# Mutating a nanobody against archaeal SepF

The target is SepF, a cell division protein from Archaea. Its site combines a helix carrying both charged and hydrophobic side chains with nearby strands and loops.

Target sequence: MAHSPLYVKALPLQELDDVEIIKTEIRTGNILIVRITPLARKSVDETKLAITELTDHVKSIGGDIARLGEERIVITPPGVKIWRRETASPESAIPAVPLQKETLPGTS

Starting nanobody (VHH): QLQLVESGGGLVQAGGSMRLSCAASGTLEIIAMGWHRQAPGKQRELVAKITGKFTKYDDSVKGRFTISRDNTKNTVYLQMNSLKVEDTAVYYCAALLNSLDISYYWGQGTQVTVSS

Modelled complex:
């Protein structure tokens, strides 16, 4: 069967309410580039809340999220992982609990 | 790197109160902090979180639990009132870091046991 194209969509985060629009876009299976600067200029607290809500939603569906520079975040659907430099920060950098970072049952 | 240290757990009778503390040490900016709990045989669940000035609570604890944050000490508190036996769990502190790898970090957990 023919598939719809996979899109990379650029979206602004201008108001806290845009979080719900972005969550809807996350579920469409596309890669999102979200510019956080418009909201960040207005309210640091609301921007933190927006990032937290998006992170929780993305993790709940098995997607991935990371910063893309100072002004943007990238969000990916399930099956698409964001490559991270393998710097000196393996999962063992948090010594206290085996349940750390985003991969609770395993490290992957 | 970040370390989260929980304190304040223990044994308490139903109807009683308890206060949990979680101190974060490290140089990274924290976006959100909160508490999750895991009862025996159950999945870990959100209890409360604080993001900037905004708070969110699980429905089962609304009106009984209060989360607060002391930004001068990078410490979050969970005041637990009117405790019920079903609140018995290991309570974990969690923090979401403002790093390139947006992810949660977890404490070791503290046991809270509510006896009837």
């Amino acid at each position: 069967m023919a598939h719809s194209p996979l899109y990379v969509k650029a979206l602004p985060l201008q108001e806290l309410d845009d979080v719900e629009i972005i969550k809807t876009e996350i579920r469409t299976g596309n890669i999102l580039i979200v510019r956080i600067t418009p909201l960040a200029r207005k309210s640091v607290d609301e921007t933190k809340l927006a990032i937290t809500e998006l992170t929780d939603h993305v993790k709940s569906i098995g997607g991935d999220i990371a910063r893309l520079g100072e002004e943007r975040i990238v969000i990916t659907p399930p099956g698409v992982k964001i490559w991270r430099r393998e710097t000196a920060s393996p999962e063992s950098a948090i010594p206290a609990v085996p349940l750390q970072k985003e991969t609770l049952p395993g490290t992957s | 790197q970040l370390q989260l240290v929980e304190s304040g757990g223990g044994l308490v009778q139903a109807g009683g109160s308890m206060r949990l503390s979680c101190a974060a040490s490290g140089t990274l900016e924290i976006i959100a902090m909160g508490w999750h709990r895991q009862a025996p045989g159950k999945q870990r669940e959100l209890v409360a979180k604080i993001t900037g000035k905004f708070t969110k609570y699980d429905d089962s604890v609304k009106g009984r639990f209060t989360i607060s944050r002391d930004n001068t000490k990078n410490t979050v508190y969970l005041q637990m009132n009117s405790l019920k036996v079903e609140d018995t769990a290991v309570y974990y502190c969690a923090a979401l870091l403002n790093s390139l790898d947006i992810s949660y970090y977890w404490g070791q957990g503290t046991q809270v046991t509510v006896s009837s």

Every structure and binding effect described here is predicted by computation rather than measured. Residues are numbered sequentially along each chain, not by an antibody scheme. Each candidate mutates the working design, meaning the best binder so far.

## 1. L100D

Is predicted binding gained or reduced with L100D?

Prediction: Gained. In CDR3, leucine and aspartate both make a backbone-to-backbone hydrogen bond with target R67. A negative charge may suit the arginine's surroundings, but the unchanged contact does not explain the gain. L100D joins the working design.

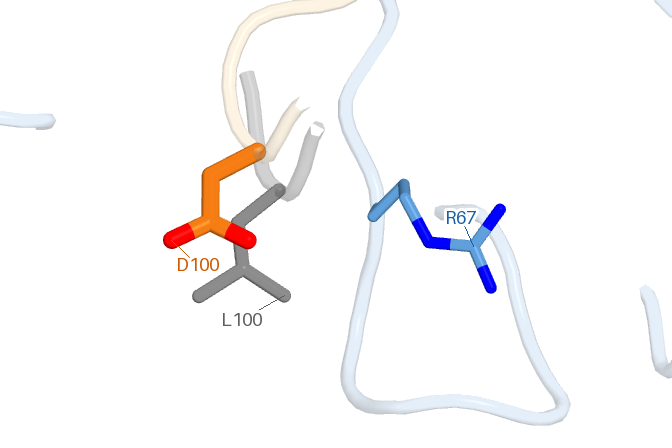
L100D beside target R67, with the old side chain gray, the new one orange and the target blue. The close-ups each come from a single predicted structure, whose polar contacts are dashed; the text goes by what most predictions agree on, which may be fewer bonds.

## 2. D100E

Is D100E bad news for predicted binding?

Prediction: No, neither good nor bad. Glutamate keeps the charge and the backbone bond to target R67, and its extra length appears to add nothing. The working design retains D100.

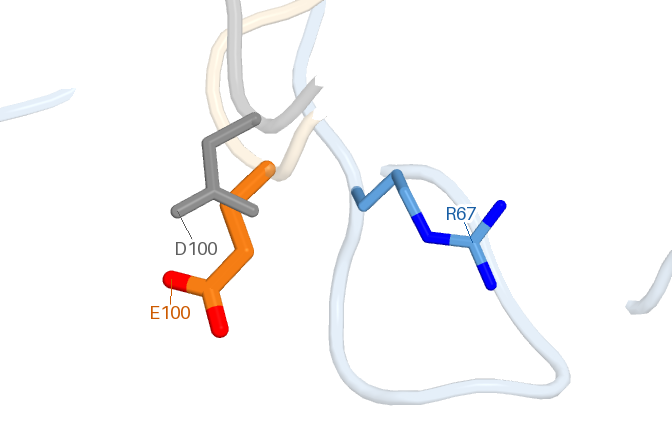
D100E beside target R67.

## 3. G52S

How does modelled binding shift, if at all, with G52S?

Prediction: It shifts sharply downward. The CDR2 glycine only grazes target D45, whereas serine hydrogen-bonds to it, and the binder gains salt bridges to target D45 and E53. These additions do not explain the loss; perhaps the loop needs a backbone shape that favors glycine. G52 stays.

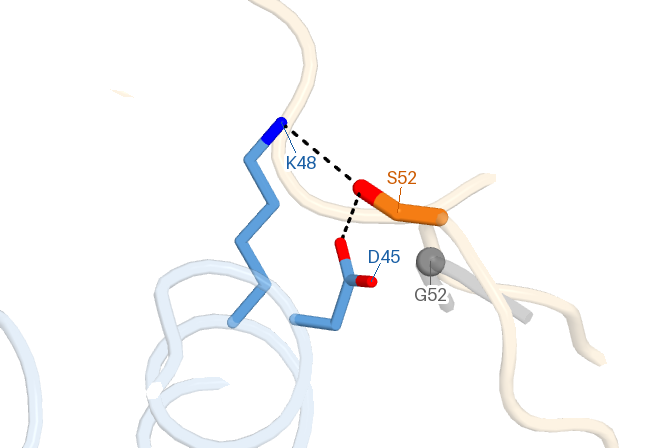
G52S with target D45 and K48.

## 4. L28F

Can I order L28F without expecting to lose binding?

Prediction: Yes, binding should hold steady. Neither side chain at this CDR1 position makes lasting contact with the target, which probably explains the indifference. The mutation is not kept.

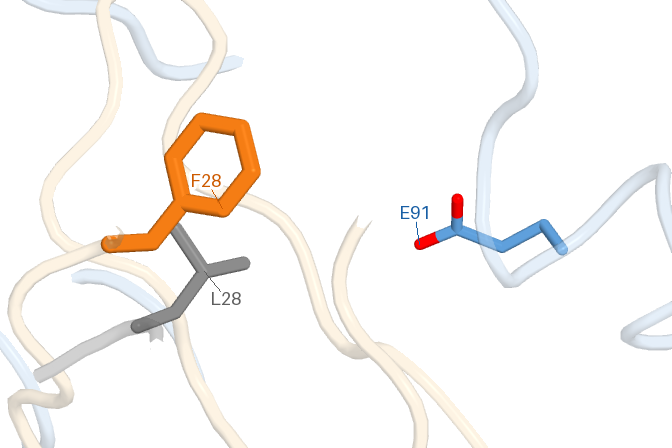
L28F with target E91.

## 5. K49G

Does K49G give the target a stronger predicted partner than the working design?

Prediction: No, a much weaker one. Binder K49 in CDR2 forms a salt bridge with target D56. Glycine cannot supply that charge, and the candidate has no reliable modelled placement, suggesting that the lysine helps anchor the binder. K49 stays.

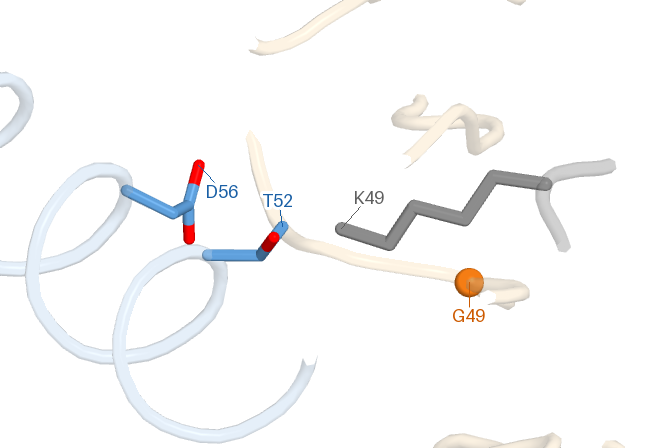
K49G with target T52 and D56.

## 6. I31L+D100E

In what direction, if any, would I31L+D100E move computed binding?

Prediction: Upward. In CDR1, isoleucine rests against target K48, while leucine also reaches target I51. Binder A32 now meets target T52, and binder E100 preserves the backbone bond to target R67. Since D100E alone is neutral, the gain probably comes from leucine fitting the helix better. Both mutations carry forward.

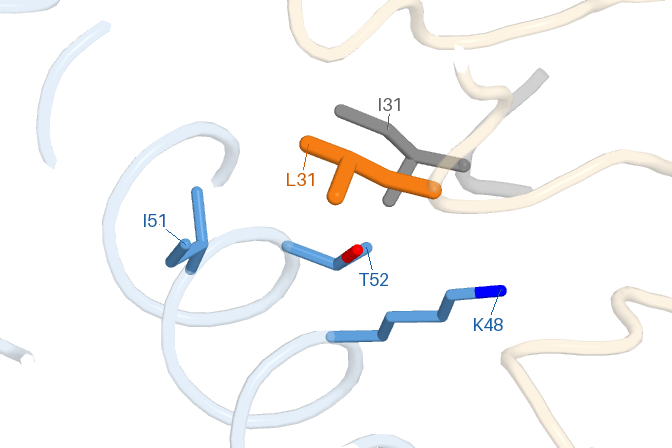
I31L with target K48, I51 and T52.

## 7. N98Y

Is modelled binding gained or reduced with N98Y?

Prediction: Gained. The CDR3 asparagine touches and hydrogen-bonds to target R67. Tyrosine lies against both R67 and I51 of the target, with a backbone hydrogen bond to R67. Its broad ring plausibly links strand and helix, outweighing contacts lost elsewhere with target T52. N98Y is kept.

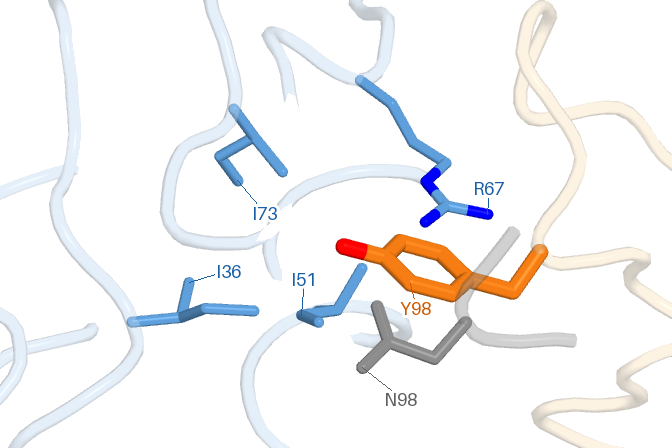
N98Y among target I36, I51, R67 and I73.

## 8. G52H+F54Y+Y104K

Is G52H+F54Y+Y104K bad news for expected binding?

Prediction: Yes, very bad news. In the working design, G52 lies close to target D45 and K48, F54 covers target D45, E46 and L49, and Y104 hydrogen-bonds to target D56. The candidate cannot be placed with confidence, so its contacts are unknown. Crowding by histidine or loss of the Y104 ring could be responsible. None is kept.

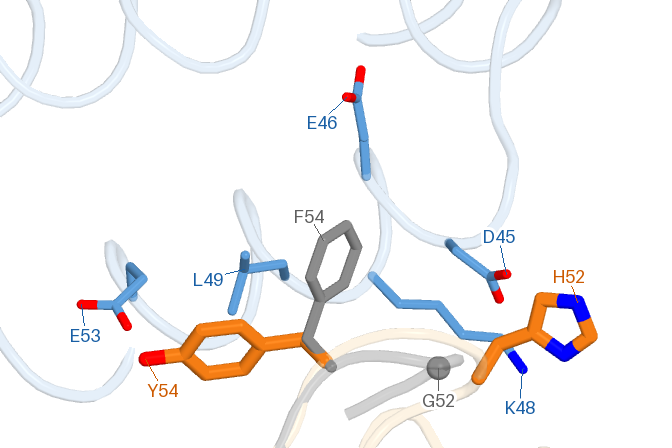
F54Y and G52H laid onto the earlier design's pose, near target D45, E46, K48 and L49.

## 9. T51S

How does predicted binding shift, if at all, with T51S?

Prediction: It doesn't shift appreciably. The CDR2 threonine nestles against target K48, L49 and T52. Serine still touches L49, and hydrogen-bonds to the target's T52 and its K48 and L49 backbone. Polar contacts may offset the lost packing. The working design is unchanged.

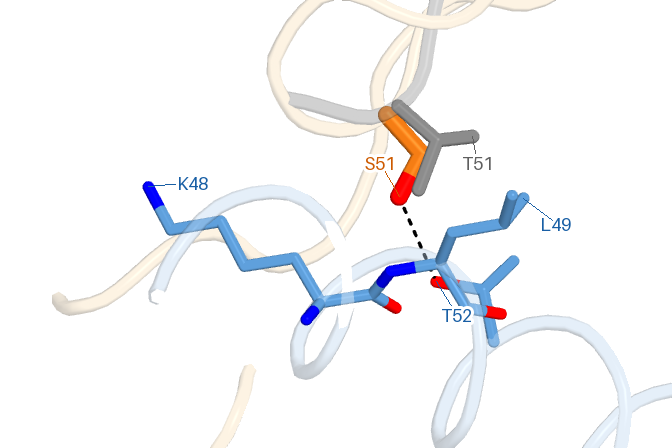
T51S with target K48, L49 and T52.

## 10. L31I+Y98N+Y104T

Can I order L31I+Y98N+Y104T without expecting weaker binding?

Prediction: No, binding likely drops steeply. Isoleucine retains leucine's contacts with target K48 and I51. Asparagine hydrogen-bonds to target R67 but lacks the tyrosine's packing, and threonine lets go of target D56. The two missing rings are plausible causes, although their effects are not separated here. The candidate is set aside.

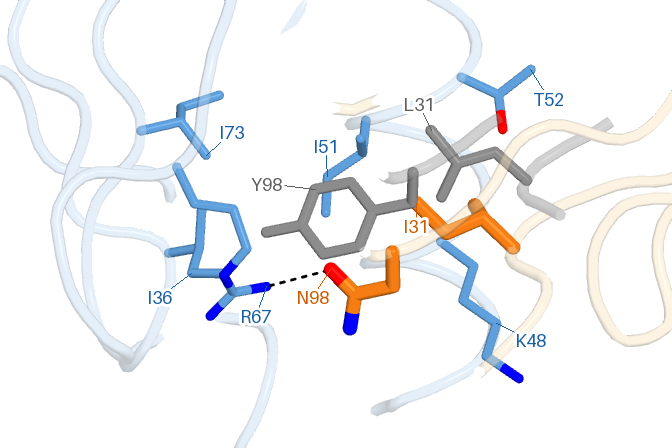
Y98N and L31I with target K48, I51, R67 and I73.

## 11. F54R+I102L

Does F54R+I102L give the target a stronger modelled partner?

Prediction: No, a far weaker one. Arginine keeps phenylalanine's contact with target L49 but loses D45 and E46, despite their opposite charge. In CDR3, leucine stays on target I65, A66 and R67 but trades target T55 for I51. Either change in shape could spoil the fit, and neither is kept.

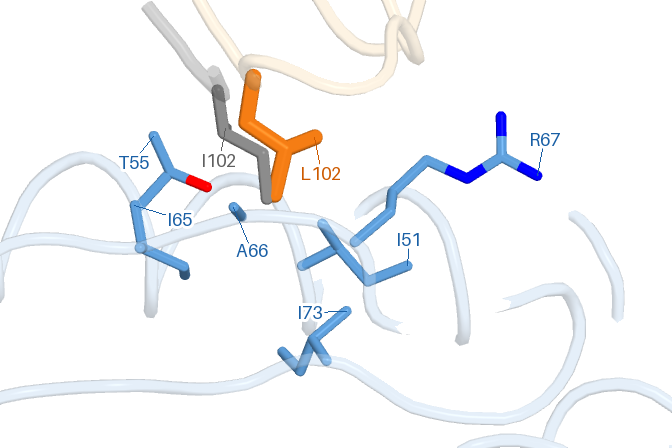
I102L with target I51, T55, I65, A66 and R67.

## 12. D101S+I102R+Y104I

In what direction, if any, would D101S+I102R+Y104I move predicted binding?

Prediction: Far downward. Serine loses the salt bridge to target R84, and isoleucine loses the bond to target D56. The binder sits differently, with its R102 pairing with target E15 and D18. A long, charged side chain probably suits the original, largely nonpolar patch poorly, though all three mutations may contribute. None carries forward.

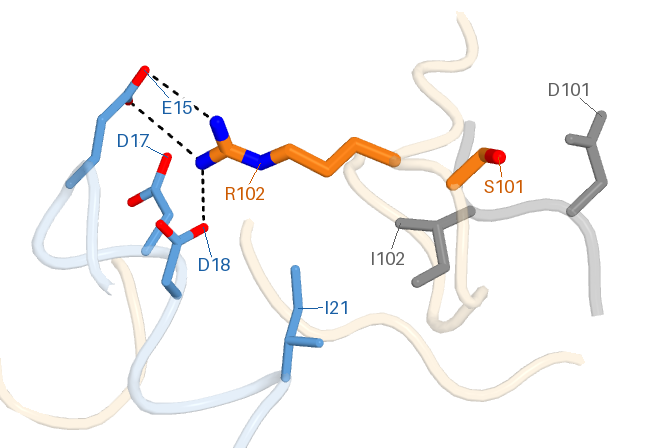
I102R and D101S near target E15, D17, D18 and I21, with the old binder laid onto the new pose.

## 13. F54Y

Is computed binding gained or reduced with F54Y?

Prediction: Neither; it is about unchanged. Both rings cover target D45, E46 and L49, so the hydroxyl seems dispensable. This points toward G52H, Y104K or both as the trouble in candidate 8. The binder keeps F54.

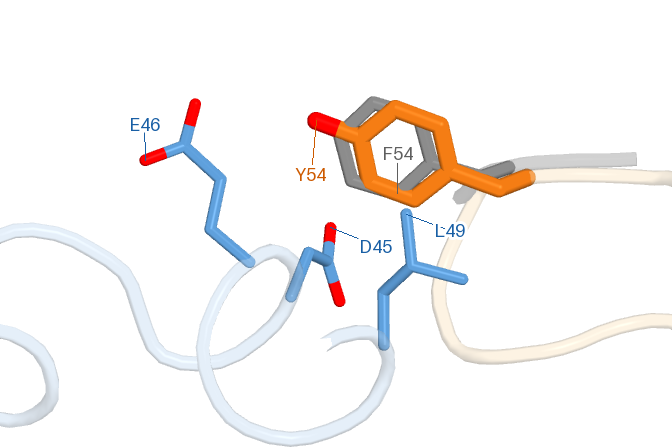
F54Y with target D45, E46 and L49.

## 14. L31F

Is L31F bad news for modelled binding?

Prediction: No, neither good nor bad. Phenylalanine meets target K48 and I51 just as leucine does, so this spot apparently accepts a larger hydrophobic group without rewarding it. L31 remains.

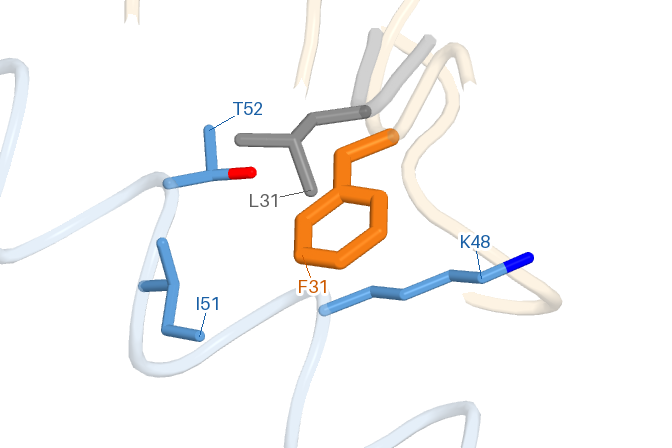
L31F with target K48, I51 and T52.

## 15. K53Y+K56Y+Y98Q

How does expected binding shift, if at all, with K53Y+K56Y+Y98Q?

Prediction: It shifts far downward. Beforehand, binder K53 leans on target D45, binder K56 has no stable partner, and binder Y98 spans target I51 and R67. Afterward, no dependable arrangement emerges. Harm from losing the Y98 ring would fit candidate 7, but the CDR2 mutations may matter too. All are dropped.

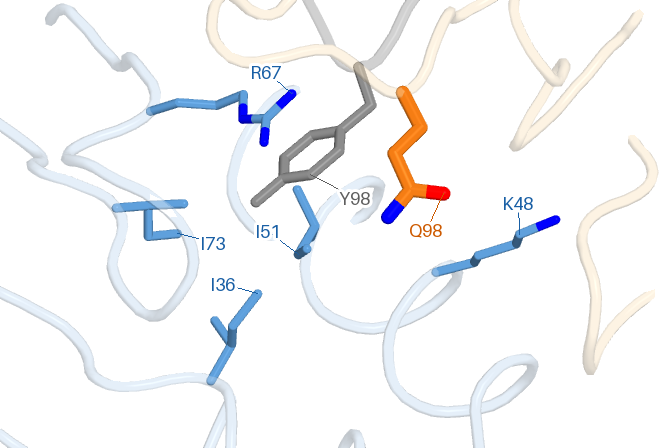
Y98Q laid onto the earlier design's pose, near target I36, I51, R67 and I73.

## 16. I30L+T51I+E100Q

Can I order I30L+T51I+E100Q without a predicted loss of binding?

Prediction: Yes, binding should improve. Binder position 30 goes from brushing target K48 to making a backbone hydrogen bond with it. Binder I51 covers target K48, L49 and T52 as threonine does, but with a more hydrophobic side chain. Binder Q100 keeps the backbone bond to target R67, and binder K56 gains a salt bridge to target E53. No single mutation can be credited, and all three are kept.

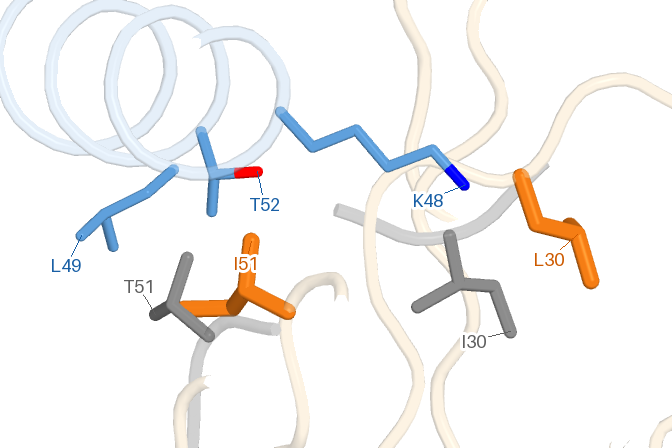
T51I and I30L with target K48, L49 and T52.

## 17. K56R+Y98P+Y105G

Does K56R+Y98P+Y105G give the target a stronger predicted partner?

Prediction: No, a much weaker one. Arginine preserves the bridge to target E53, and binder position 105 has no persistent contact either way. Proline only skims target R67, where tyrosine covers target I51, R67 and I73, and CDR1 rearranges its contacts with the helix. Y98P is the likeliest cause, though it is not tested alone. The working design stands.

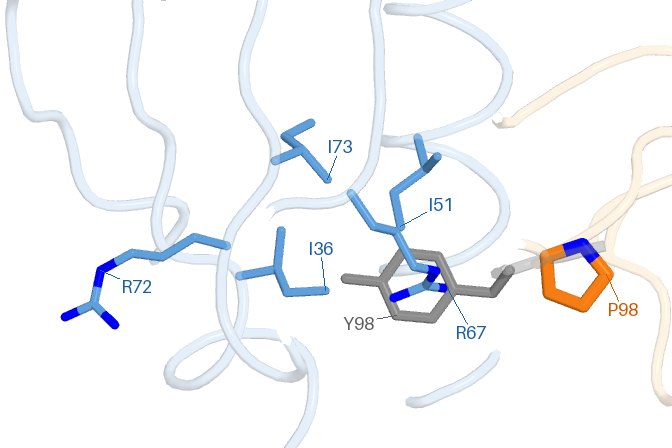
Y98P with target I36, I51, R67 and I73.

## 18. E29D+D101E+Y104N

In what direction, if any, would E29D+D101E+Y104N move modelled binding?

Prediction: Steeply downward. Binder D29 keeps the salt bridge to target R67, but binder E101 moves its bridge from target R84 to target K101, and binder N104 loses target D56. The backbone pairing with target R67 slips from binder Q100 to S99, suggesting that the mutations together unsettle CDR3. None is kept.

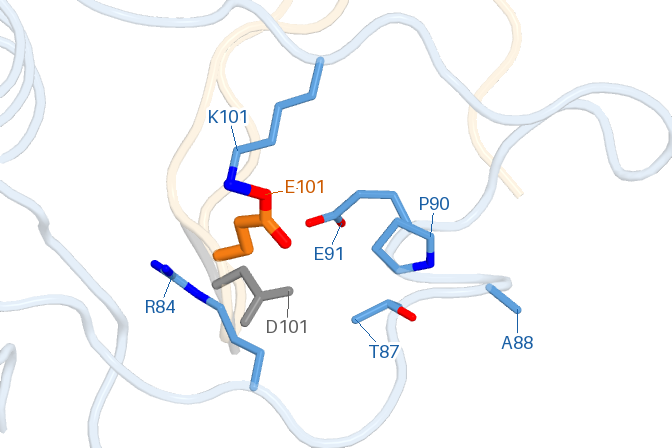
D101E with target R84, E91 and K101.

## What the predictions favor

The best design overall is candidate 16, with far better predicted binding than the start. It differs from the start by I30L+I31L+T51I+N98Y+L100Q.

Final sequence: QLQLVESGGGLVQAGGSMRLSCAASGTLELLAMGWHRQAPGKQRELVAKIIGKFTKYDDSVKGRFTISRDNTKNTVYLQMNSLKVEDTAVYYCAALLYSQDISYYWGQGTQVTVSS

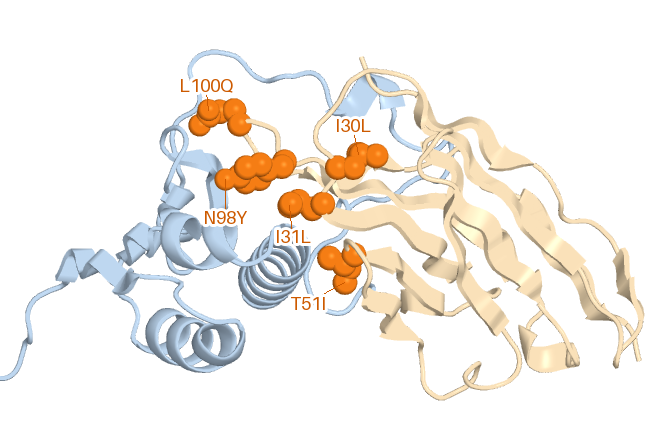
The final complex, with the target pale blue, the binder pale orange and side chains that differ from the start as orange spheres.

Along the target helix, the predictions favor hydrophobic cover: leucine or phenylalanine at binder position 31 and an aromatic ring at 54. The best design adds L30 and I51, although small polar residues also serve at binder position 51. Target D56 is held by binder K49 and Y104, and target E53 by binder K56.

Toward the strands, they favor tyrosine at binder position 98 and isoleucine at 102, each bridging to the helix. Binder position 100 pairs with target R67 through its backbone and accepts aspartate, glutamate or glutamine. The binder's acidic E29 and D101 meet target R67 and R84, respectively.

The predictions disfavor removing the binder's K49 side chain or replacing its G52. Every candidate that replaces Y98, D101, I102 or Y104 also fares far worse, though always alongside other mutations, so those warnings are less certain individually.